The target was a DNA base-flipping protein from Enterobacterales: MDSYDSSPEPLPDTFPVRVWQIVASIPEGYVTTYGDVARLAGSPRAARQVGGVLRRLPEGSTLPWHRVVNRHGAISLTGPDLQRQRQALLSEGVQVSGSGKIDMQKYRWIY

The starting design was an 86-residue minibinder: GPLDLDDLFSNVGVYPNPEDGDPLYVLVKRRLDRIMIFVIDRDDPDRLLPFYSIPKDDEAAFRAILEKYGVPRERIDELWAAVQAQ

Backbone model:
Amino acid sequence: MDSYDSSPEPLPDTFPVRVWQIVASIPEGYVTTYGDVARLAGSPRAARQVGGVLRRLPEGSTLPWHRVVNRHGAISLTGPDLQRQRQALLSEGVQVSGSGKIDMQKYRWIY
Amino acid sequence: GPLDLDDLFSNVGVYPNPEDGDPLYVLVKRRLDRIMIFVIDRDDPDRLLPFYSIPKDDEAAFRAILEKYGVPRERIDELWAAVQAQ
Repeated sequence: MDSYDSSPEPLPDTFPVRVWQIVASIPEGYVTTYGDVARLAGSPRAARQVGGVLRRLPEGSTLPWHRVVNRHGAISLTGPDLQRQRQALLSEGVQVSGSGKIDMQKYRWIY
Repeated sequence: GPLDLDDLFSNVGVYPNPEDGDPLYVLVKRRLDRIMIFVIDRDDPDRLLPFYSIPKDDEAAFRAILEKYGVPRERIDELWAAVQAQ
């Protein structure tokens, strides 16, 4: 039984919402780059802004931001944050070196 | 080429959260052997953004997740059928 308000509101089509949907679509066992997300979101030069959107995610977010790496196939974070992201990727079957490098020919998501 | 965003997640509805009435956008996608569910709170988009990935045949998990976010049972039946037809 459909009982709607007279004007249900659709999901806004904004850059952060596009980024969230794209990142949510990255399959387990794969990674993509900030630049790839920016391009898919329709703003191909906005890789830095993708990083900003992901850094502003609330603590405890389940969005798989850990699957996004830099253009060199590396985790951009350092120290304990690098190890946290590295461990998340390892748990999904993505091989990650001690310095955070990933074989992008093997693991890069190409939508 | 550019991603067609209509192919990302299906916006299958907006449902009032039974606990506080906030509109929850429900996004669902089947990809290979997984069903993915993405829930967005319109009125507090910085709030925790739940994301779920479940086996494509795990109907119990699918129903439990959608019930948690206030989706009515009859609508869950429709969504399950639609997802299985993808």

The site centered on a target helix carrying W20, Q21, A24 and S25, flanked by a proline-rich stretch from P8 to P12 and a loop containing T62 and L63. The starting binder laid a sheet across this surface, with its F38 and I40 on the helix, its Y25 on the prolines and its F51 against the loop. All structures and effects on binding described here were computed, not measured.

The first design, M36F+R73A, was predicted to be strongly deleterious. Binder M36, on the third strand, had only grazed target A24, while binder R73, on the second helix, had no stable contact. The variant could not be placed reliably on the target. A rigid ring may have fitted poorly where methionine could bend, but neither replacement was tested alone.

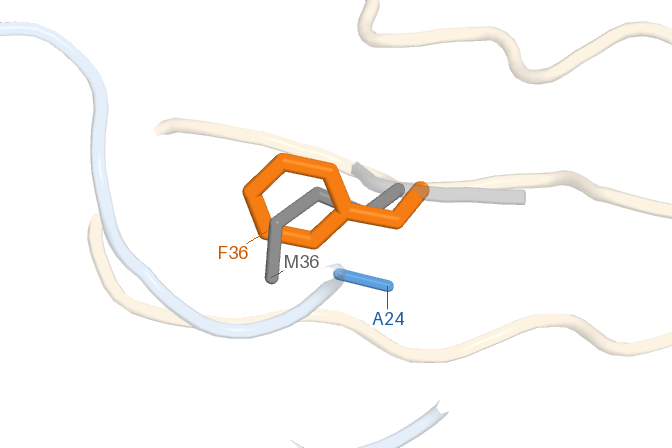
M36F beside target A24, overlaid on the earlier pose, with the old side chain gray, the new one orange and target residues blue. The close-ups each come from a single predicted structure, whose polar contacts are dashed; the text counts only contacts that most of the models share.

L3I+L5G+L49H underperformed the starting design in silico. In the binder's N-terminal loop, L3 had rested against target I22, L40 and Y111, and L5 against target R18 and I22. Binder L49 had just brushed target W20. No dependable pose emerged, so the cause was uncertain, although glycine would remove a hydrophobic side chain and loosen the loop.

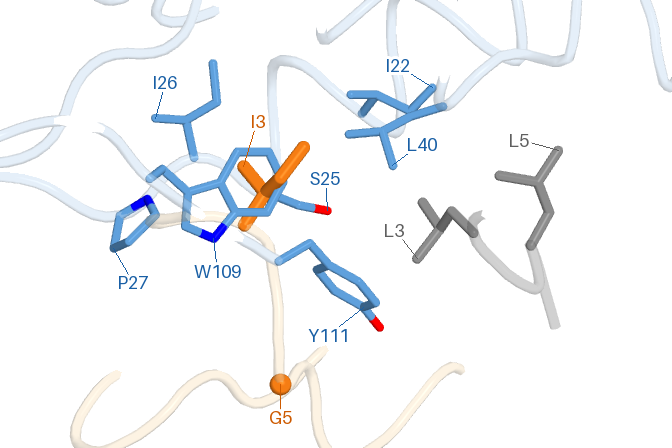
L3I and L5G overlaid on the earlier pose, near target I22, L40 and Y111.

K29R+R31Y+P50D brought a large predicted gain and became the best design so far. None of the three original residues had held a steady contact. On the binder's second strand, R29 now lay against target Q21 and hydrogen-bonded to it, while Y31 covered target S25. Binder D50 stayed unengaged. Elsewhere, binder D46 met target P16, and binder P72 met target Y4.

Arginine offers an amide more hydrogen-bonding geometries than lysine does, and a tyrosine ring can lie flat over a small residue such as serine. Together they plausibly extended the sheet's hold along the helix, though their shares could not be separated.

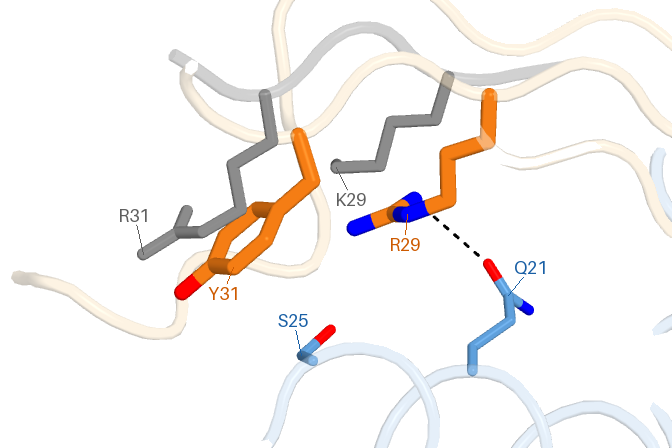
R31Y and K29R with target Q21 and S25, the old binder overlaid on the new pose.

Built on that design, L5Y+Y31L+D46W was expected to hurt. Binder W46 reached target F15 and V53 as well as P16, and binder L31 still touched target S25. However, position 5 lost its light contacts with target I22 and L40, and binder P72 left target Y4. The tryptophan's extra packing evidently did not offset the costs of the combination.

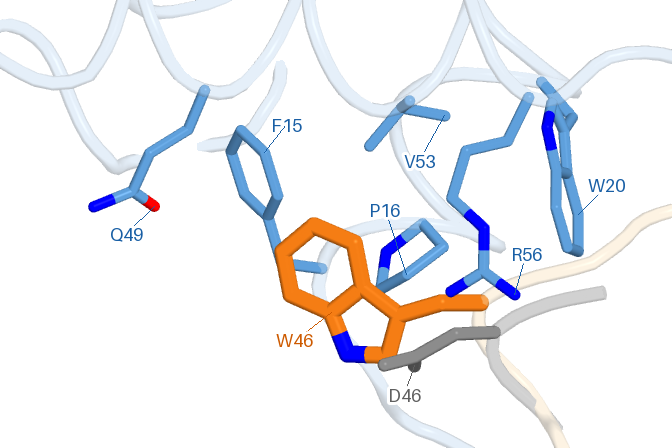
D46W with target F15, P16 and V53.

S10T+L48V produced a large predicted loss. The binder's loop residue L48 had nestled among target W20, L57 and L63, whereas the shorter valine reached only W20. Binder T10 gained just a glancing contact with target L11, and binder R29 lost its hydrogen bond to target Q21. Underfilling the hydrophobic patch seemed the likeliest explanation.

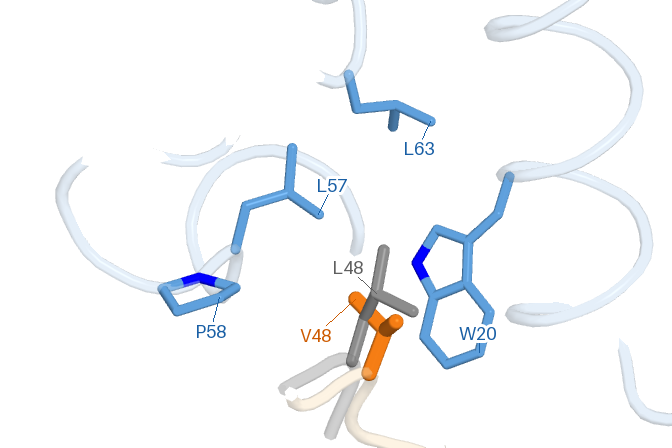
L48V with target W20, L57, P58 and L63.

With V14A+R42Y, predicted binding was improved, and both replacements were carried forward. On the binder's first strand, V14 had leaned on target E9, while A14 sat against target P8. Binder R42 had no steady partner by this stage, and Y42 lightly touched target P8 and E9.

Binder Y25 also gained hydrogen bonds to the backbone of target E9 and P10, and traded packing on target P12 for P10. Perhaps the replacements let the proline-rich stretch settle more favorably against the sheet. The gain came despite looser contact between binder L3 and target L40, and binder L48 parting from target L63.

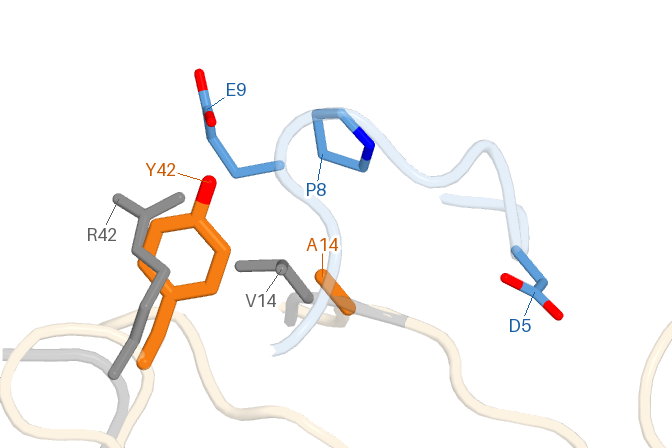
V14A and R42Y with target D5, P8 and E9.

L5N+D46T was predicted to be neutral and was not kept. Binder position 5 gave up a faint contact with target S25. Binder T46 still rested on target P16 but lacked the aspartate's hydrogen bond to target T14, and binder P2 picked up target W109. Neither that bond nor the leucine appeared essential here.

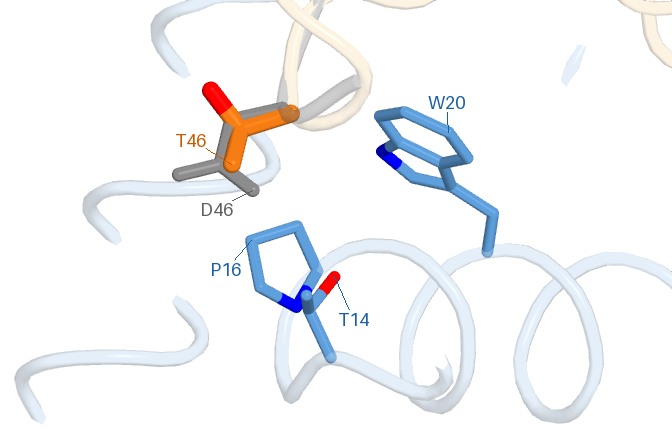
D46T with target T14, P16 and W20.

Y25L+Y31S+E74Y underperformed by a wide margin in silico. Leucine has no hydroxyl, and binder L25 merely skimmed target E9 and P12, without the tyrosine's backbone hydrogen bonds. Binder S31 no longer reached target S25, and binder I40 and P45 lost target L11 and P12, respectively. New contacts, including binder Y74 on target Y4, apparently could not compensate for removing two interface rings.

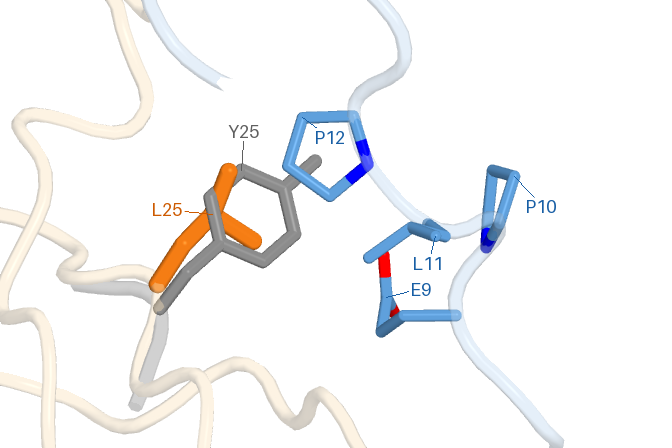
Y25L with target E9, P10, L11 and P12.

Predicted binding was sharply reduced by L3M+L48H. Binder L3 had only grazed target L40, whereas M3 formed a backbone hydrogen bond with it and packed against target I22, W109 and Y111. But binder H48 left target W20 for P58, the pose shifted, and binder R29 came away from target Q21. A polar ring may have been a poor substitute for leucine beside the tryptophan.

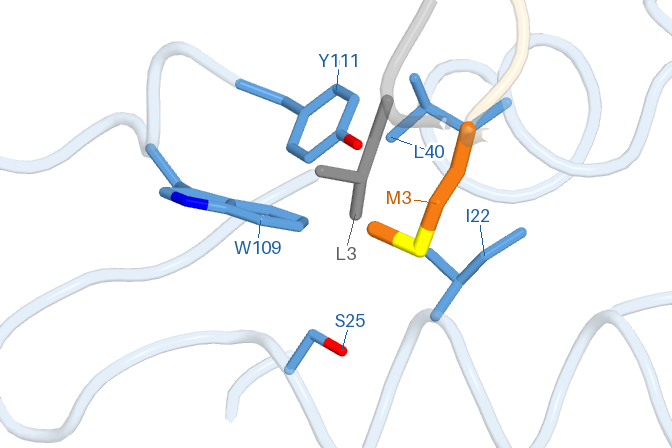
L3M with target I22, L40, W109 and Y111.

Y25R+L49Y was expected to hurt badly. Binder R25 touched target P12 but reproduced neither the tyrosine's backbone hydrogen bonds nor its packing on target P10 and L11. Binder position 49 brushed target P58 both before and after. This pointed toward position 25, where a flexible hydrogen-bond donor seemed unable to stand in for a hydroxyl held on a flat ring.

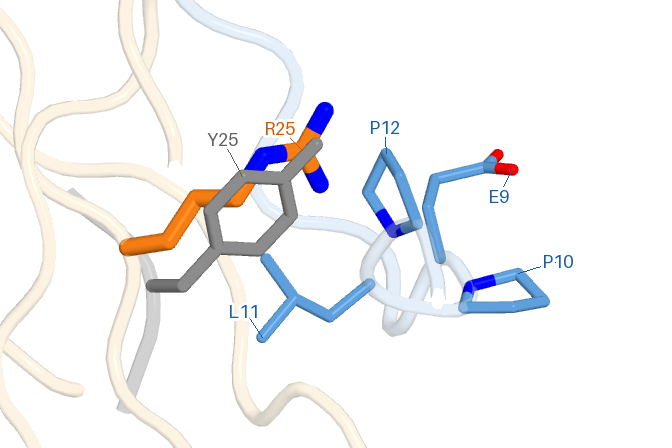
Y25R with target E9, P10, L11 and P12.

V26I+Y31A+P72S gave a predicted loss. Binder positions 26 and 72 had no stable target contact in either form, while A31 lost the tyrosine's hold on target S25, and the pose moved. The missing ring was the most direct explanation, although the other replacements could have acted through the binder's fold.

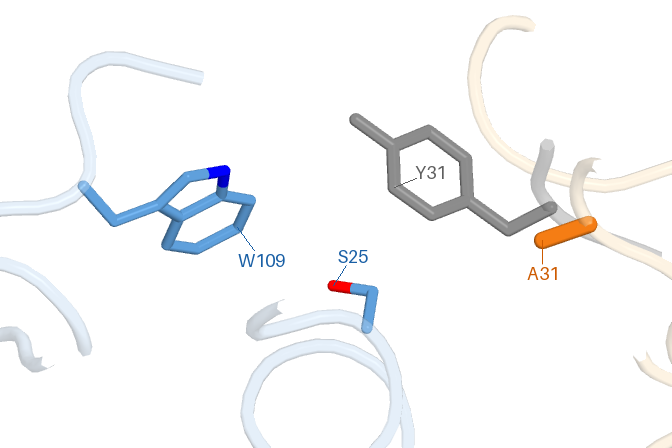
Y31A with target S25 and W109.

L3W+F38Q+L48Y was predicted to be highly deleterious. Binder F38 had spanned target W20, Q21 and A24 at the center of the site, with binder L48 also on W20 and binder L3 at the margin by target L40. The variant's placement was too uncertain to read contacts from. Exchanging a central hydrophobic ring for a polar amide was a plausible cause, as was the added bulk at the other positions.

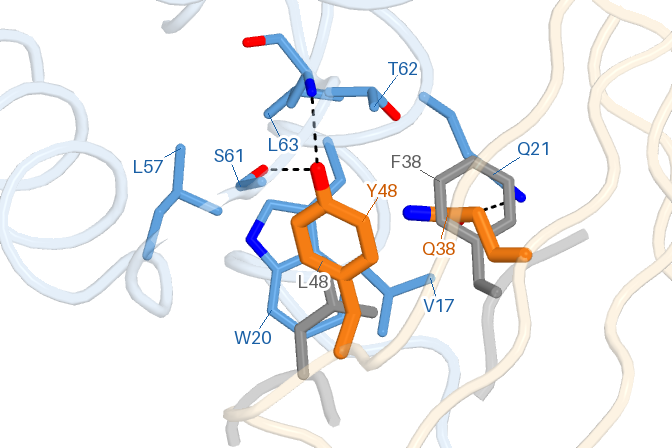
F38Q and L48Y with target W20, Q21, L57 and L63.

F38L+L48K fell far below the best design so far in silico. Binder L38 kept target Q21 but lost W20 and A24, and binder K48 found no steady partner. The pose shifted, and binder Y25 lost its hydrogen bond to target E9. Both replaced positions had let go of target W20, suggesting that its broad indole ring needed sizeable nonpolar neighbors.

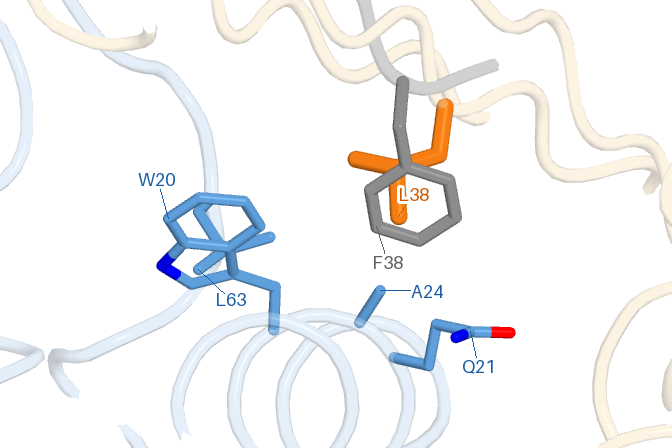
F38L with target W20, Q21, A24 and L63.

For Y25N+F51H, the predicted loss was large. The short binder N25 retained only target L11, with no hydrogen bonds to the neighboring backbone. On the fourth strand, binder H51 kept the backbone hydrogen bond to target T62 and packing on A24 and L63, but no longer packed against T62. Position 25 lost more, although greater polarity at 51 may also have mattered.

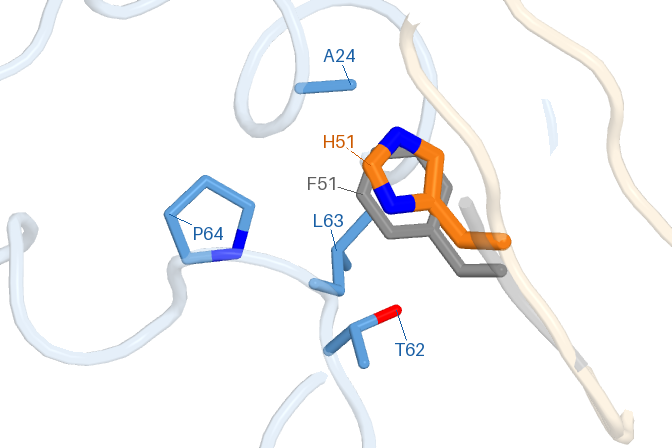
F51H with target A24, T62, L63 and P64.

Y31L+R47Y greatly reduced predicted binding. Binder L31 still met target S25, and binder position 47 exchanged a faint contact with target W20 for packing on P58. Binder D44 gained a salt bridge to target R56, while binder P2 lost target L40 and binder D46 lost its bond to target T14. These mixed changes did not explain so large a drop.

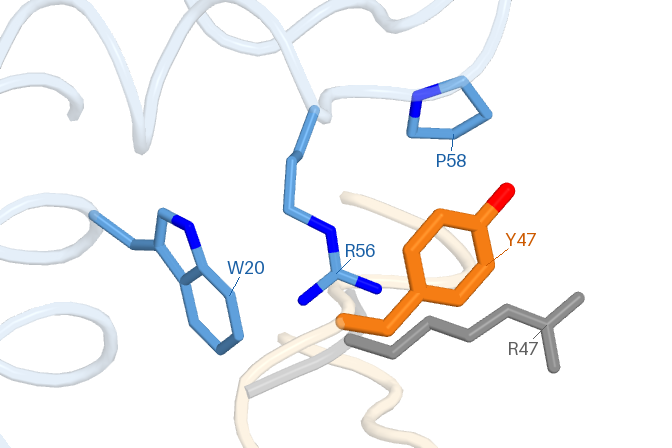
R47Y with target W20, R56 and P58.

L3V+R29K+L48V was expected to hurt substantially. Binder V3 gained packing on target L40 and Y111 and a backbone hydrogen bond to L40. Binder K29 hydrogen-bonded to target Q21, and binder V48 still touched target W20. Yet the pose shifted, and binder Y25 lost both backbone hydrogen bonds and its packing on target P10. Locally reasonable contacts may have come at the expense of a distant one.

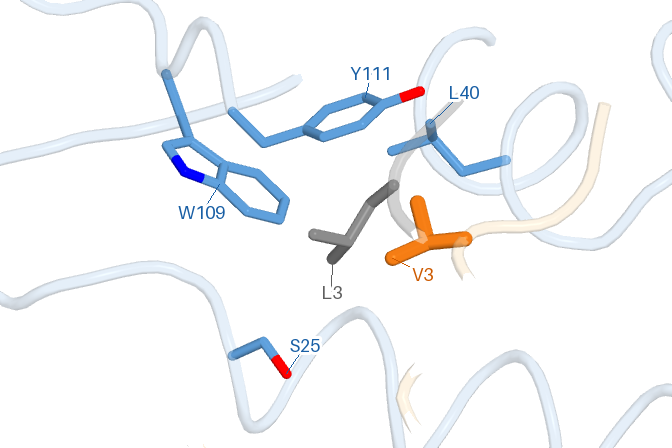
L3V with target S25, L40, W109 and Y111.

The best design overall was K29R+R31Y+P50D+V14A+R42Y, which far outperformed the start in silico and had a confidently predicted interface: GPLDLDDLFSNVGAYPNPEDGDPLYVLVRRYLDRIMIFVIDYDDPDRLLDFYSIPKDDEAAFRAILEKYGVPRERIDELWAAVQAQ

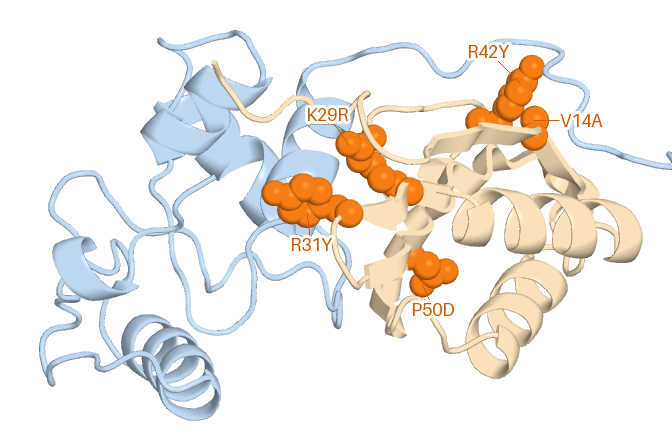
The final complex, with the target pale blue, the binder pale orange and side chains that differ from the start as orange spheres.

For this target, the predictions favored a hydrophobic center, with binder F38, I40 and L48 around target W20 and binder F51 against target A24, T62 and L63. On one side they favored tyrosine at binder position 25, packing on the proline-rich stretch and hydrogen-bonding to its backbone, with the A14 and Y42 pair nearby. On the other they favored binder R29 against target Q21 and the ring of binder Y31 over target S25.

They disfavored designs that replaced binder Y25 or Y31, removed the ring at 38, or made 48 shorter, polar or aromatic, although each of these changes came with others. Extra contacts from the binder's N-terminal loop did not rescue predicted binding when the sheet shifted on the target.